Mutating a nanobody against a DUF6197 family protein

The target was a DUF6197 family protein from Methylobacterium, possibly a single domain of it.

Target sequence: MSDALEQLRASRSLLADPAAWTRETYARDRYGDPVHSAFDEAACWCAYGALERQGASGSSEASEYLRSAALVLFDSWPACVNDDRGHEAVLHMFDRAIELAESQS

Starting nanobody, numbered sequentially along the chain: QVQLQESGGGLVQSGGSLRLSCAASRNILSLSIVGWYRQAPGNQRELVASIARIGLTVYVDSVKGRFTISRDIAENTVYLQMNSLNPEDTAVYYCKGVRDRGYGVTEYWGKGTQVTVSS

A model of the two together, with the target as the first chain:
């Protein structure tokens, strides 16, 4: 399993609970204040924040799969899908990104 | 700032082939995604195919098996090879480049090139 596929799957799992998902910033603590996505106090994440939590930078292969998924599903970008279409669309975007990554292995 | 210029459009008979080129003014690897879009009269622009920085290609269902997106990094050019063309492929084809930095996204569009497929 590639690092990208593992990171996408871990991010999808992290975001499965709506309480672990947020808008407008990469991550928030339990008080709703923005924090770095990798910090122990982070409690919820946007799509890119979840990937960053898993070690996948914006330039990573995992982020490339997520961008391609956002494009094919929504003609959009992951941050826009996250903030404008919401949690269910984010999960769909990750599922498609996982599918794309699986087809490359 | 990136400028994109399409070429290679024209008139072709049904069943024919065309190759579109999208020349970029800067290194195409600075773009997260380069994609081809098309717009037929009276319709919205729609995605046709894309190529990510890492080389991942994505196609919409209507063109799978007929169209191939590719690139030449040294020439800063992205191509769309269009085979088995039919009249429904008639449209203006646009090249789009995207720089996605998370909560900062910039889009660059070419001017378009006309593709006309006669029956």
């Amino acid at each position: 399993m590639s690092d990208a596929l593992e990171q996408l799957r871990a991010s999808r799992s992290l975001l499965a609970d709506p309480a672990a998902w947020t808008r407008e910033t990469y991550a928030r603590d339990r008080y709703g204040d923005p924090v770095h996505s990798a910090f122990d106090e982070a409690a919820c994440w946007c799509a890119y924040g979840a990937l960053e939590r898993q070690g996948a930078s914006g330039s990573s292969e995992a982020s490339e799969y997520l961008r391609s998924a956002a494009l094919v599903l929504f003609d959009s970008w992951p941050a826009c899908v996250n903030d404008d279409r919401g949690h269910e669309a984010v999960l769909h975007m990750f599922d498609r990104a996982i599918e794309l990554a699986e087809s490359q292995s | 700032q990136v400028q994109l210029q399409e070429s290679g459009g024209g008139l072709v008979q049904s069943g024919g082939s065309l190759r579109l080129s999208c020349a970029a003014s800067r290194n195409i690897l600075s773009l997260s995604i380069v994609g081809w879009y098309r717009q037929a009269p009276g319709n919205q622009r729609e995605l046709v195919a894309s190529i990510a920085r890492i080389g991942l290609t994505v196609y919409v269902d209507s063109v799978k098996g007929r169209f191939t997106i590719s690139r030449d990094i040294a020439e800063n050019t992205v191509y769309l090879q269009m085979n088995s063309l039919n009249p429904e492929d008639t449209a203006v084809y646009y090249c789009k480049g995207v720089r996605d930095r998370g909560y900062g996204v910039t889009e660059y569009w070419g001017k378009g090139t006309q593709v006309t497929v006669s029956s």

None of these binders was made or tested, and all structures and binding effects are predictions.

The first design changed the binder's serine 50 to phenylalanine and leucine 56 to threonine, both in CDR2. Ser50 had grazed the target's Leu71, while Leu56 lay against its Tyr65 and Gln104. Carrying these mutations, the binder was predicted to bind worse than its parent, the starting sequence, which was kept. Phe50 reached the target's Ser68, Leu71 and Val72, but Thr56 made only faint contact. The binder's framework also lost packing, Tyr37 with target Asp75 and Leu47 with target Leu71, and its Arg53 lost a backbone hydrogen bond to target Glu64. The bulky ring may have displaced its neighbours.

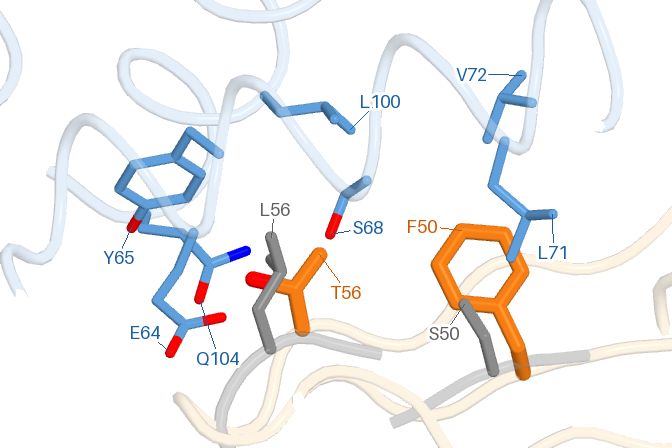
Leucine 56 to threonine and serine 50 to phenylalanine near target Tyr65, Leu71 and Gln104, with old side chains gray, new ones orange and target residues blue. The close-ups each come from a single predicted structure, whose polar contacts are dashed; the text follows the consensus of the predictions, so the two can differ.

In CDR3, the next design changed aspartate 100 to glutamate, tyrosine 103 to arginine and valine 105 to proline. Asp100 had hydrogen-bonded to the target's Tyr48 and rested against its Arg67. Tyr103 had nestled among target Glu24, Thr25, Tyr26, Cys46 and Ala79, hydrogen-bonding to Asp83, and Val105 had touched target Trp77. In this variant, the predicted hold on the target was far weaker. No reliable binding position emerged. Losing the well-surrounded ring was one plausible cause, though proline could also have distorted the loop.

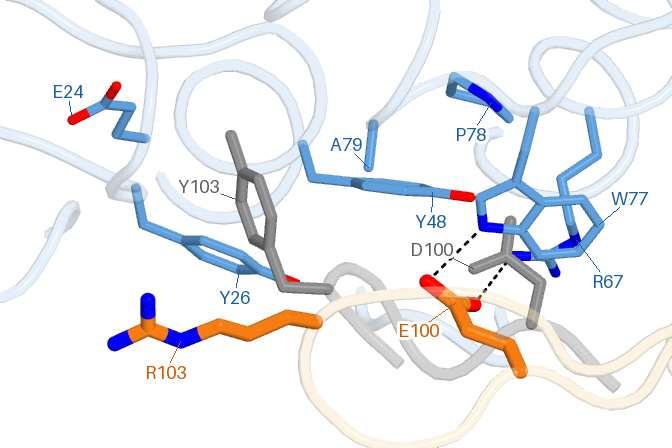
Tyrosine 103 to arginine and aspartate 100 to glutamate, with target Glu24, Tyr26, Tyr48 and Arg67.

Isoleucine 33 to valine, in CDR1, came with lysine 96 to aspartate and glycine 102 to leucine, in CDR3. Ile33 had leaned on the target's Arg67 and Leu71. Lys96 had brushed target Asp75 and Trp77, and Gly102 target Tyr26, Tyr48 and Ala79. The modelled complex appeared far less stable than the parent's. Its arrangement was uncertain, but leucine may have lacked room at 102, or the new aspartate may have repelled target Asp75.

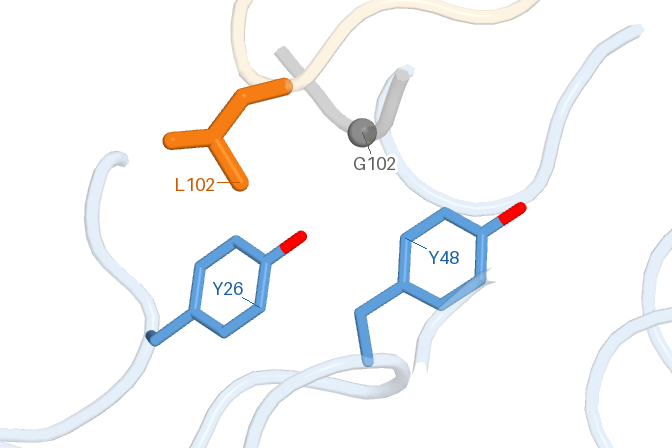
Glycine 102 to leucine, overlaid on the parent's pose, beside target Tyr26 and Tyr48.

Another design combined alanine 52 to tryptophan, leucine 56 to isoleucine and tyrosine 103 to isoleucine. Ala52, in CDR2, had lightly touched the target's Glu64 and Ser68, Leu56 had met its Tyr65, and Tyr103 had bonded to its Asp83. With these mutations, the binder was expected to bind far worse than the parent. It could not be placed with confidence. Tryptophan may have crowded the target helix, and isoleucine could supply neither tyrosine's flat ring nor its hydroxyl.

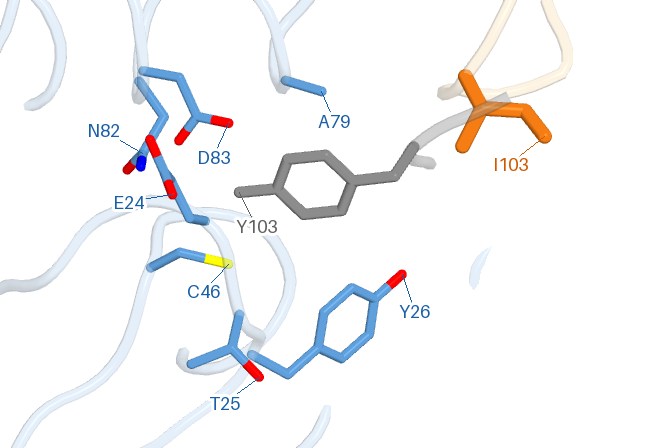
Tyrosine 103 to isoleucine among target Glu24, Thr25, Tyr26, Cys46, Ala79 and Asp83.

Tyrosine 103 to isoleucine was then paired with isoleucine 33 to phenylalanine, altering the residues that met the target's Tyr26 region and its Arg67 and Leu71, respectively. The variant's computed hold was far weaker. Again there was no dependable pose. The recurring loss of Tyr103 made it a suspect, although added bulk at 33 could have contributed.

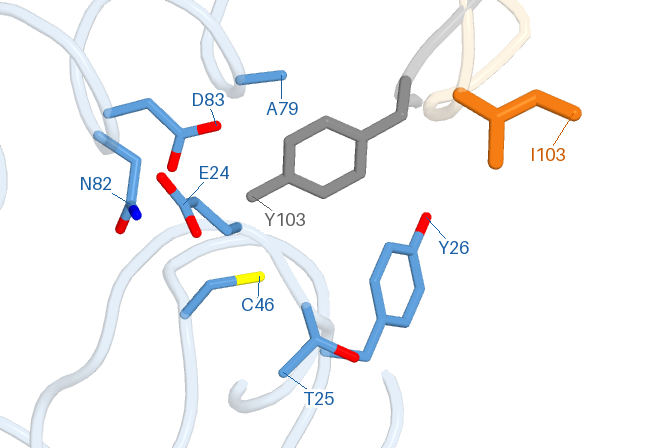
Tyrosine 103 to isoleucine, with target Thr25, Tyr26, Asn82 and Asp83.

The following design changed aspartate 100 to asparagine and glycine 102 to isoleucine. Both original residues had been close to the target's Tyr48, and Asp100 to its Arg67 as well. The predicted complex looked far less stable than the parent's. Its geometry was unresolved even though the binder retained Tyr103. Asparagine keeps aspartate's size but drops the charge that complements arginine, and a branched residue may have strained a loop that relied on glycine.

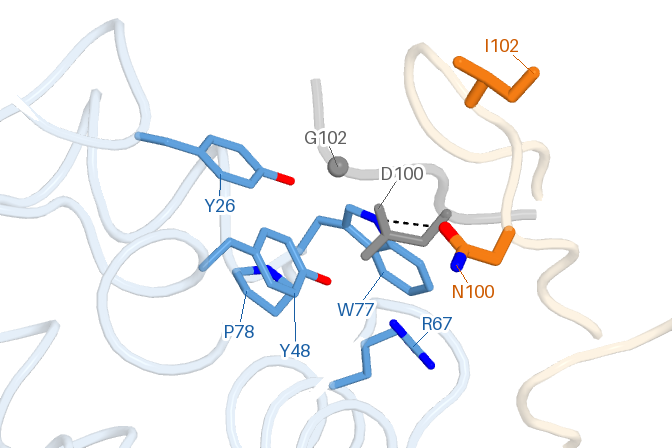
Aspartate 100 to asparagine and glycine 102 to isoleucine, near target Tyr26, Tyr48 and Arg67.

Serine 32 to lysine, in CDR1, was tried with leucine 56 to glycine. Ser32 had rested against the target's Arg67, and Leu56 against its Tyr65 and Gln104. So mutated, the binder was predicted to bind far worse than the parent. No trustworthy complex formed in the model. Lysine presumably brought positive charge too near the arginine, while glycine removed a hydrophobic contact.

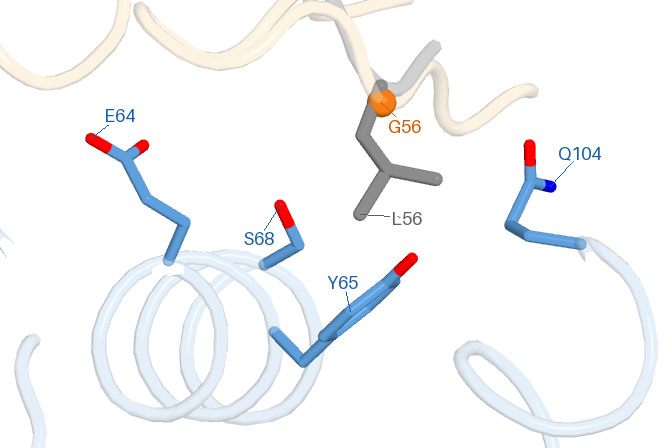
Leucine 56 to glycine, overlaid on the parent's pose, with target Glu64, Tyr65, Ser68 and Gln104.

Within CDR2, isoleucine 54 to phenylalanine accompanied leucine 56 to glutamine. Ile54 had lain along the target's Glu61 and Glu64, and Leu56 beside its Tyr65. In this variant, the modelled grip was far weaker. The binding position was unclear. Threonine, isoleucine, glycine and glutamine at 56 had now all appeared in poorer designs, suggesting that both leucine's shape and its hydrophobicity mattered, though none was tried alone.

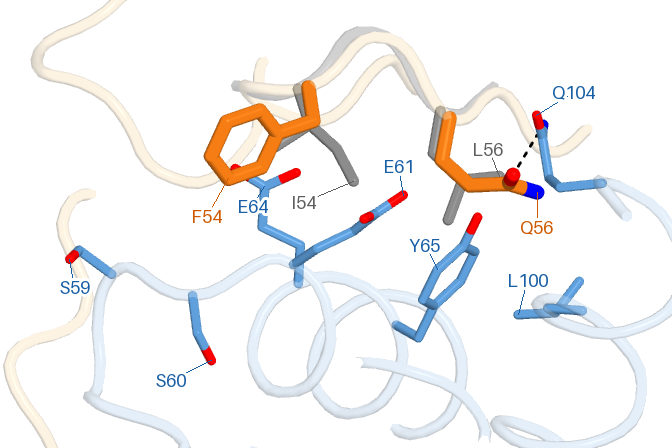
Isoleucine 54 to phenylalanine and leucine 56 to glutamine, with target Glu61, Glu64, Tyr65 and Gln104.

Next came serine 32 to histidine and arginine 53 to aspartate. Ser32 had touched the target's Arg67. Arg53, in CDR2, also lay near that like charge, but made a salt bridge and a backbone hydrogen bond with target Glu64. The computed complex appeared less stable than the parent's. His32 preserved the contact with Arg67, whereas Asp53 set a negative charge beside Glu64. Trading a salt bridge for repulsion was the likeliest cost.

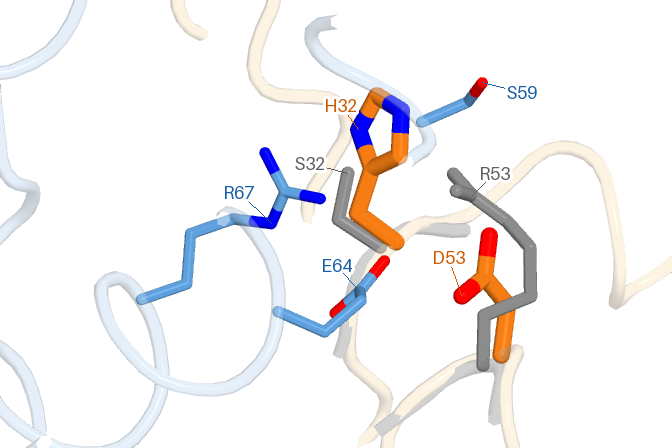
Arginine 53 to aspartate and serine 32 to histidine, with target Ser59, Glu64 and Arg67.

A further design changed valine 58 to tryptophan, aspartate 100 to alanine and tyrosine 103 to valine. Val58, in CDR2, had contacted the target's Leu100, while the other two had hydrogen-bonded to its Tyr48 and Asp83, respectively. Carrying all three, the binder was expected to bind far worse than the parent. Its placement was unreliable. Neither alanine nor valine could make those side-chain hydrogen bonds, which probably left CDR3 poorly anchored.

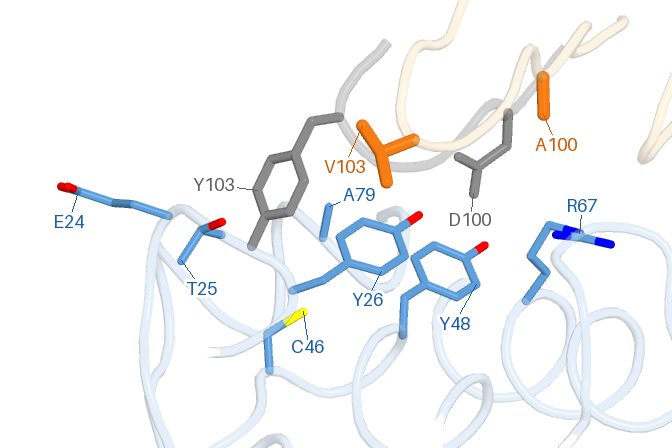
Tyrosine 103 to valine and aspartate 100 to alanine, overlaid on the parent's pose, with target Tyr26, Cys46, Tyr48 and Arg67.

Isoleucine 33 to asparagine was made alone, at the position that touched the target's Arg67 and Leu71. The variant's predicted hold was stronger, and it became the new parent. Asn33 kept the contact with Leu71 but gave up Arg67, and the binder's Glu107 loosened from target Trp77. The gain belonged to this mutation, yet the contacts did not explain it. A small polar residue may simply have suited the edge of a charged patch.

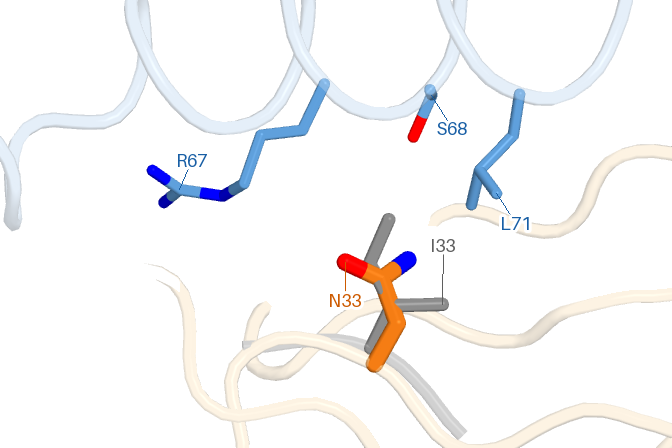
Isoleucine 33 to asparagine beside target Arg67, Ser68 and Leu71.

On that parent, valine 105 to isoleucine was combined with glutamate 107 to phenylalanine in CDR3. Val105 had rested on the target's Trp77, which Glu107 only skimmed. The modelled complex appeared more stable than the parent's, and both mutations were carried forward. Both new side chains lay against Trp77, as did the binder's Asn33, although its Val58 left target Leu100. Fuller hydrophobic cover of the tryptophan ring probably helped, but the two contributions could not be separated.

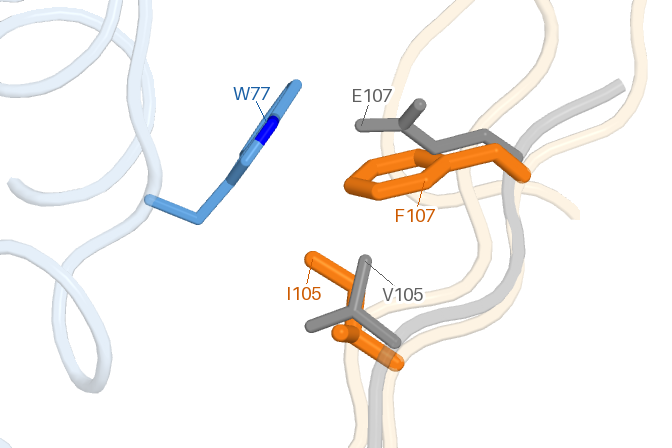
Valine 105 to isoleucine and glutamate 107 to phenylalanine around target Trp77.

The next design returned asparagine 33 to isoleucine and changed serine 50 to asparagine. Asn33 had been touching the target's Trp77, and Ser50 just reaching its Leu71. With this pair, the binder was predicted to bind far worse than the parent. No convincing pose was found. The reversal undid an earlier gain, and a larger polar group at 50 may have fitted badly beside the leucine.

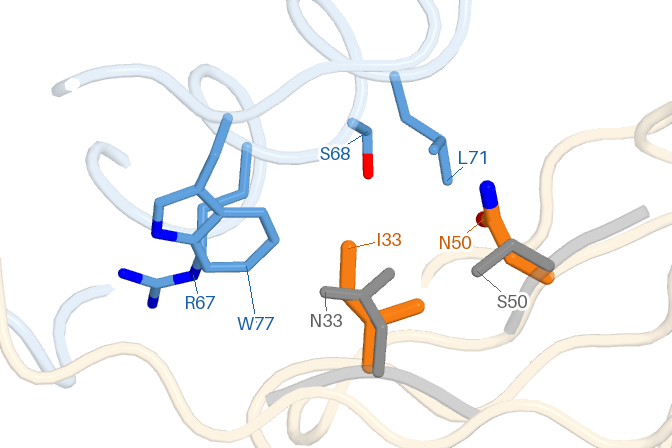
Asparagine 33 to isoleucine and serine 50 to asparagine, with target Arg67, Leu71 and Trp77.

Leucine 29 to asparagine and serine 32 to asparagine, in CDR1, were joined by serine 50 to glycine. Leu29 had no persistent target contact, Ser32 met the target's Arg67, and Ser50 grazed its Leu71. In this variant, the computed hold was far stronger, and it became the parent. Asn32 stayed against Arg67 and added a hydrogen bond to target Glu64, while Asn29 remained unengaged and Gly50 marginal. The binder's Ile54 gained contact with target Tyr65, its Leu56 with target Leu100, and its Asp100 formed a salt bridge with target Arg67. The new hydrogen bond and reduced bulk at 50 may have let the surfaces settle together, though no mutation was isolated.

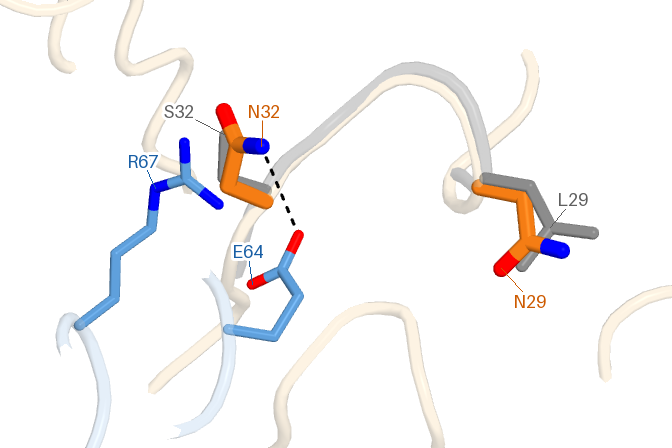
Serine 32 to asparagine and leucine 29 to asparagine, with target Glu64 and Arg67.

Then came asparagine 32 to aspartate, asparagine 33 to isoleucine and phenylalanine 107 to glutamate. Asn32 had bonded to the target's Glu64, and the other two had flanked its Trp77. The predicted complex appeared less stable than the parent's. Asp32 exchanged its hydrogen bond for a salt bridge with target Arg67, Ile33 touched target Arg67, Leu71 and Trp77, and Glu107 hydrogen-bonded to Trp77. The binder's Arg53 regained its backbone bond to Glu64 but again neared Arg67. The added contacts apparently did not repay the lost Asn32 bond and aromatic packing.

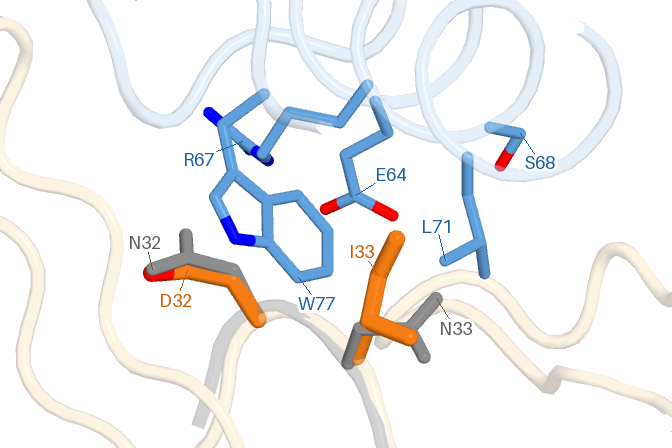
Asparagine 33 to isoleucine and asparagine 32 to aspartate, with target Glu64, Arg67, Leu71 and Trp77.

Asparagine 33 to leucine was combined with glycine 102 to tyrosine and tyrosine 103 to arginine. Asn33 had touched the target's Trp77 and Gly102 had brushed its Tyr26 and Tyr48. Tyr103 had hydrogen-bonded to its Asp83 and Glu24 backbone. Bearing these mutations, the binder was expected to bind far worse than the parent. The model could not settle on a pose. A tyrosine one position earlier seemingly could not stand in for Tyr103.

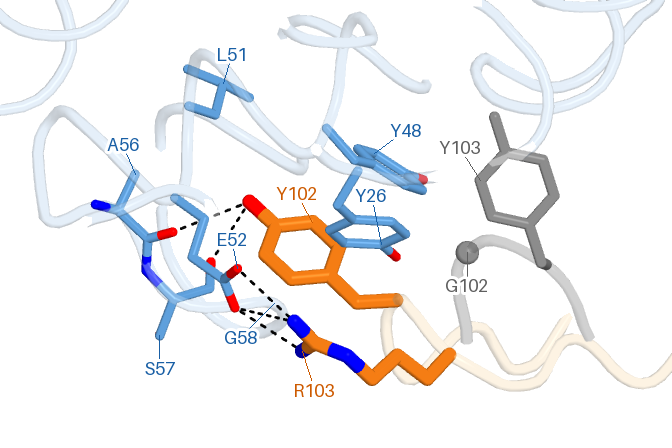
Glycine 102 to tyrosine and tyrosine 103 to arginine, with target Tyr26, Tyr48, Leu51 and Glu52.

Another CDR3 design changed lysine 96 to isoleucine, valine 98 to phenylalanine and isoleucine 105 to tryptophan. Lys96 had skimmed the target's Trp77, and the other two had pressed against it. The variant's modelled hold was far weaker. Phe98 and Trp105 both met Trp77, and Trp105 also reached target Ala79, but Ile96 made no lasting contact and the binder's Asn33 lost Trp77. The extra rings may have overcrowded the site.

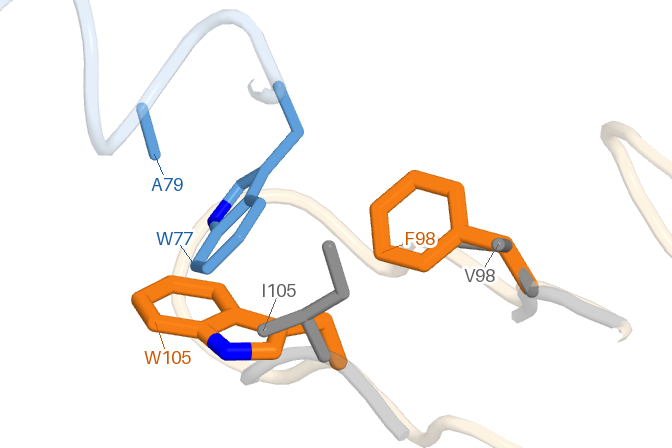
Isoleucine 105 to tryptophan and valine 98 to phenylalanine, with target Trp77 and Ala79.

Aspartate 100 to glutamine was tried with glycine 102 to aspartate and isoleucine 105 to leucine. Asp100 had bonded to the target's Tyr48 and Arg67, Gly102 had lain near its Tyr26, and Ile105 against its Trp77. The computed complex appeared far less stable than the parent's. Its structure was doubtful. Glutamine could not form the salt bridge, and an acid at 102 apparently offered no substitute.

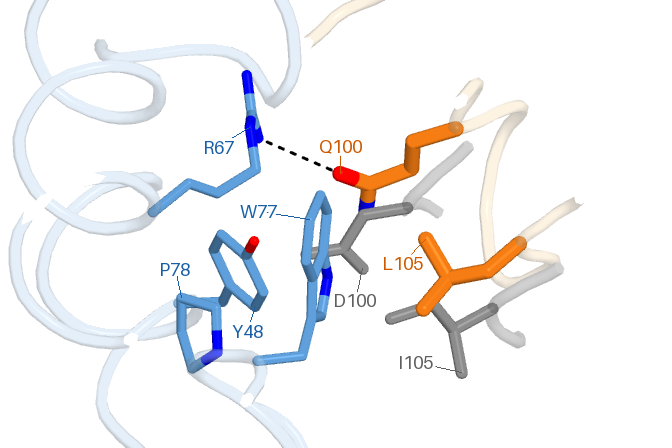
Aspartate 100 to glutamine and isoleucine 105 to leucine, with target Tyr48, Arg67 and Trp77.

Arginine 53 to tyrosine was paired with aspartate 100 to leucine. Arg53 had made a salt bridge with the target's Glu64 and a hydrogen bond to its Ser59 backbone, while Asp100 had engaged its Tyr48 and Arg67. Carrying both mutations, the binder was predicted to bind far worse than the parent. No pose could be trusted, probably because neither neutral replacement could pair with the target's charges.

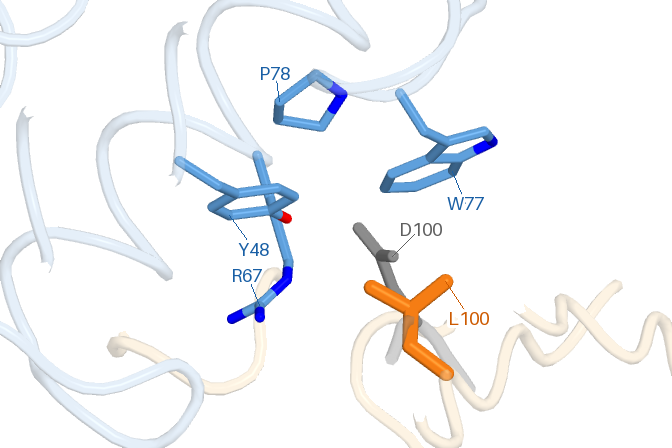
Aspartate 100 to leucine, overlaid on the parent's pose, with target Tyr48, Arg67, Trp77 and Pro78.

The best design overall carried leucine 29, serine 32 and isoleucine 33 to asparagine, serine 50 to glycine, valine 105 to isoleucine and glutamate 107 to phenylalanine. It was predicted to bind far better than the starting nanobody, with a confidently modelled interface.

Final sequence: QVQLQESGGGLVQSGGSLRLSCAASRNINSLNNVGWYRQAPGNQRELVAGIARIGLTVYVDSVKGRFTISRDIAENTVYLQMNSLNPEDTAVYYCKGVRDRGYGITFYWGKGTQVTVSS

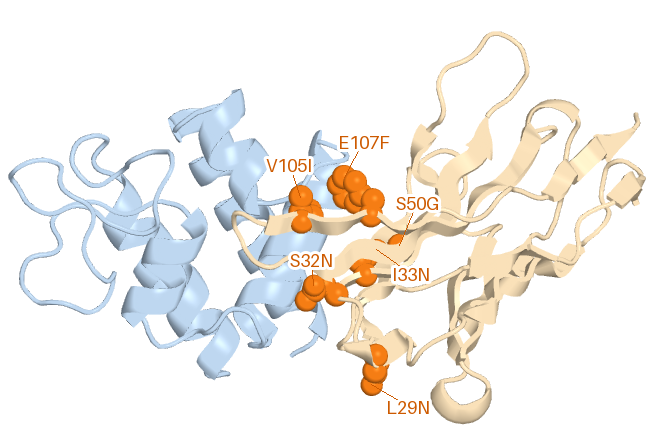
The whole final complex, with the target pale blue, the binder pale orange and side chains that differ from the start as orange spheres.

The predictions favored a binder anchored by Tyr103, its ring beside the target's Tyr26 and its hydroxyl available to the target's Asp83, and by Asp100, a short acid serving the target's Tyr48 and Arg67. Every design that replaced either, or Gly102 between them, lost a dependable pose, although always with other mutations present. The target's Glu64 was best met by positive Arg53 and neutral, hydrogen-bonding Asn32. Asparagine at binder position 33 was the only gain shown in isolation.

Elsewhere the predictions favored moderate hydrophobic bulk: the binder's Ile54 and Leu56 at target Tyr65, its Val58 at target Val72, and its Val98, Ile105 and Phe107 around target Trp77. Framework Tyr37 and Leu47 supported these by meeting target Asp75 and Leu71. The choices to avoid, on the same computed evidence, were side chains larger than serine at binder position 50, large rings at 98 and 105 together, and like charges facing the target's Glu64 or Arg67.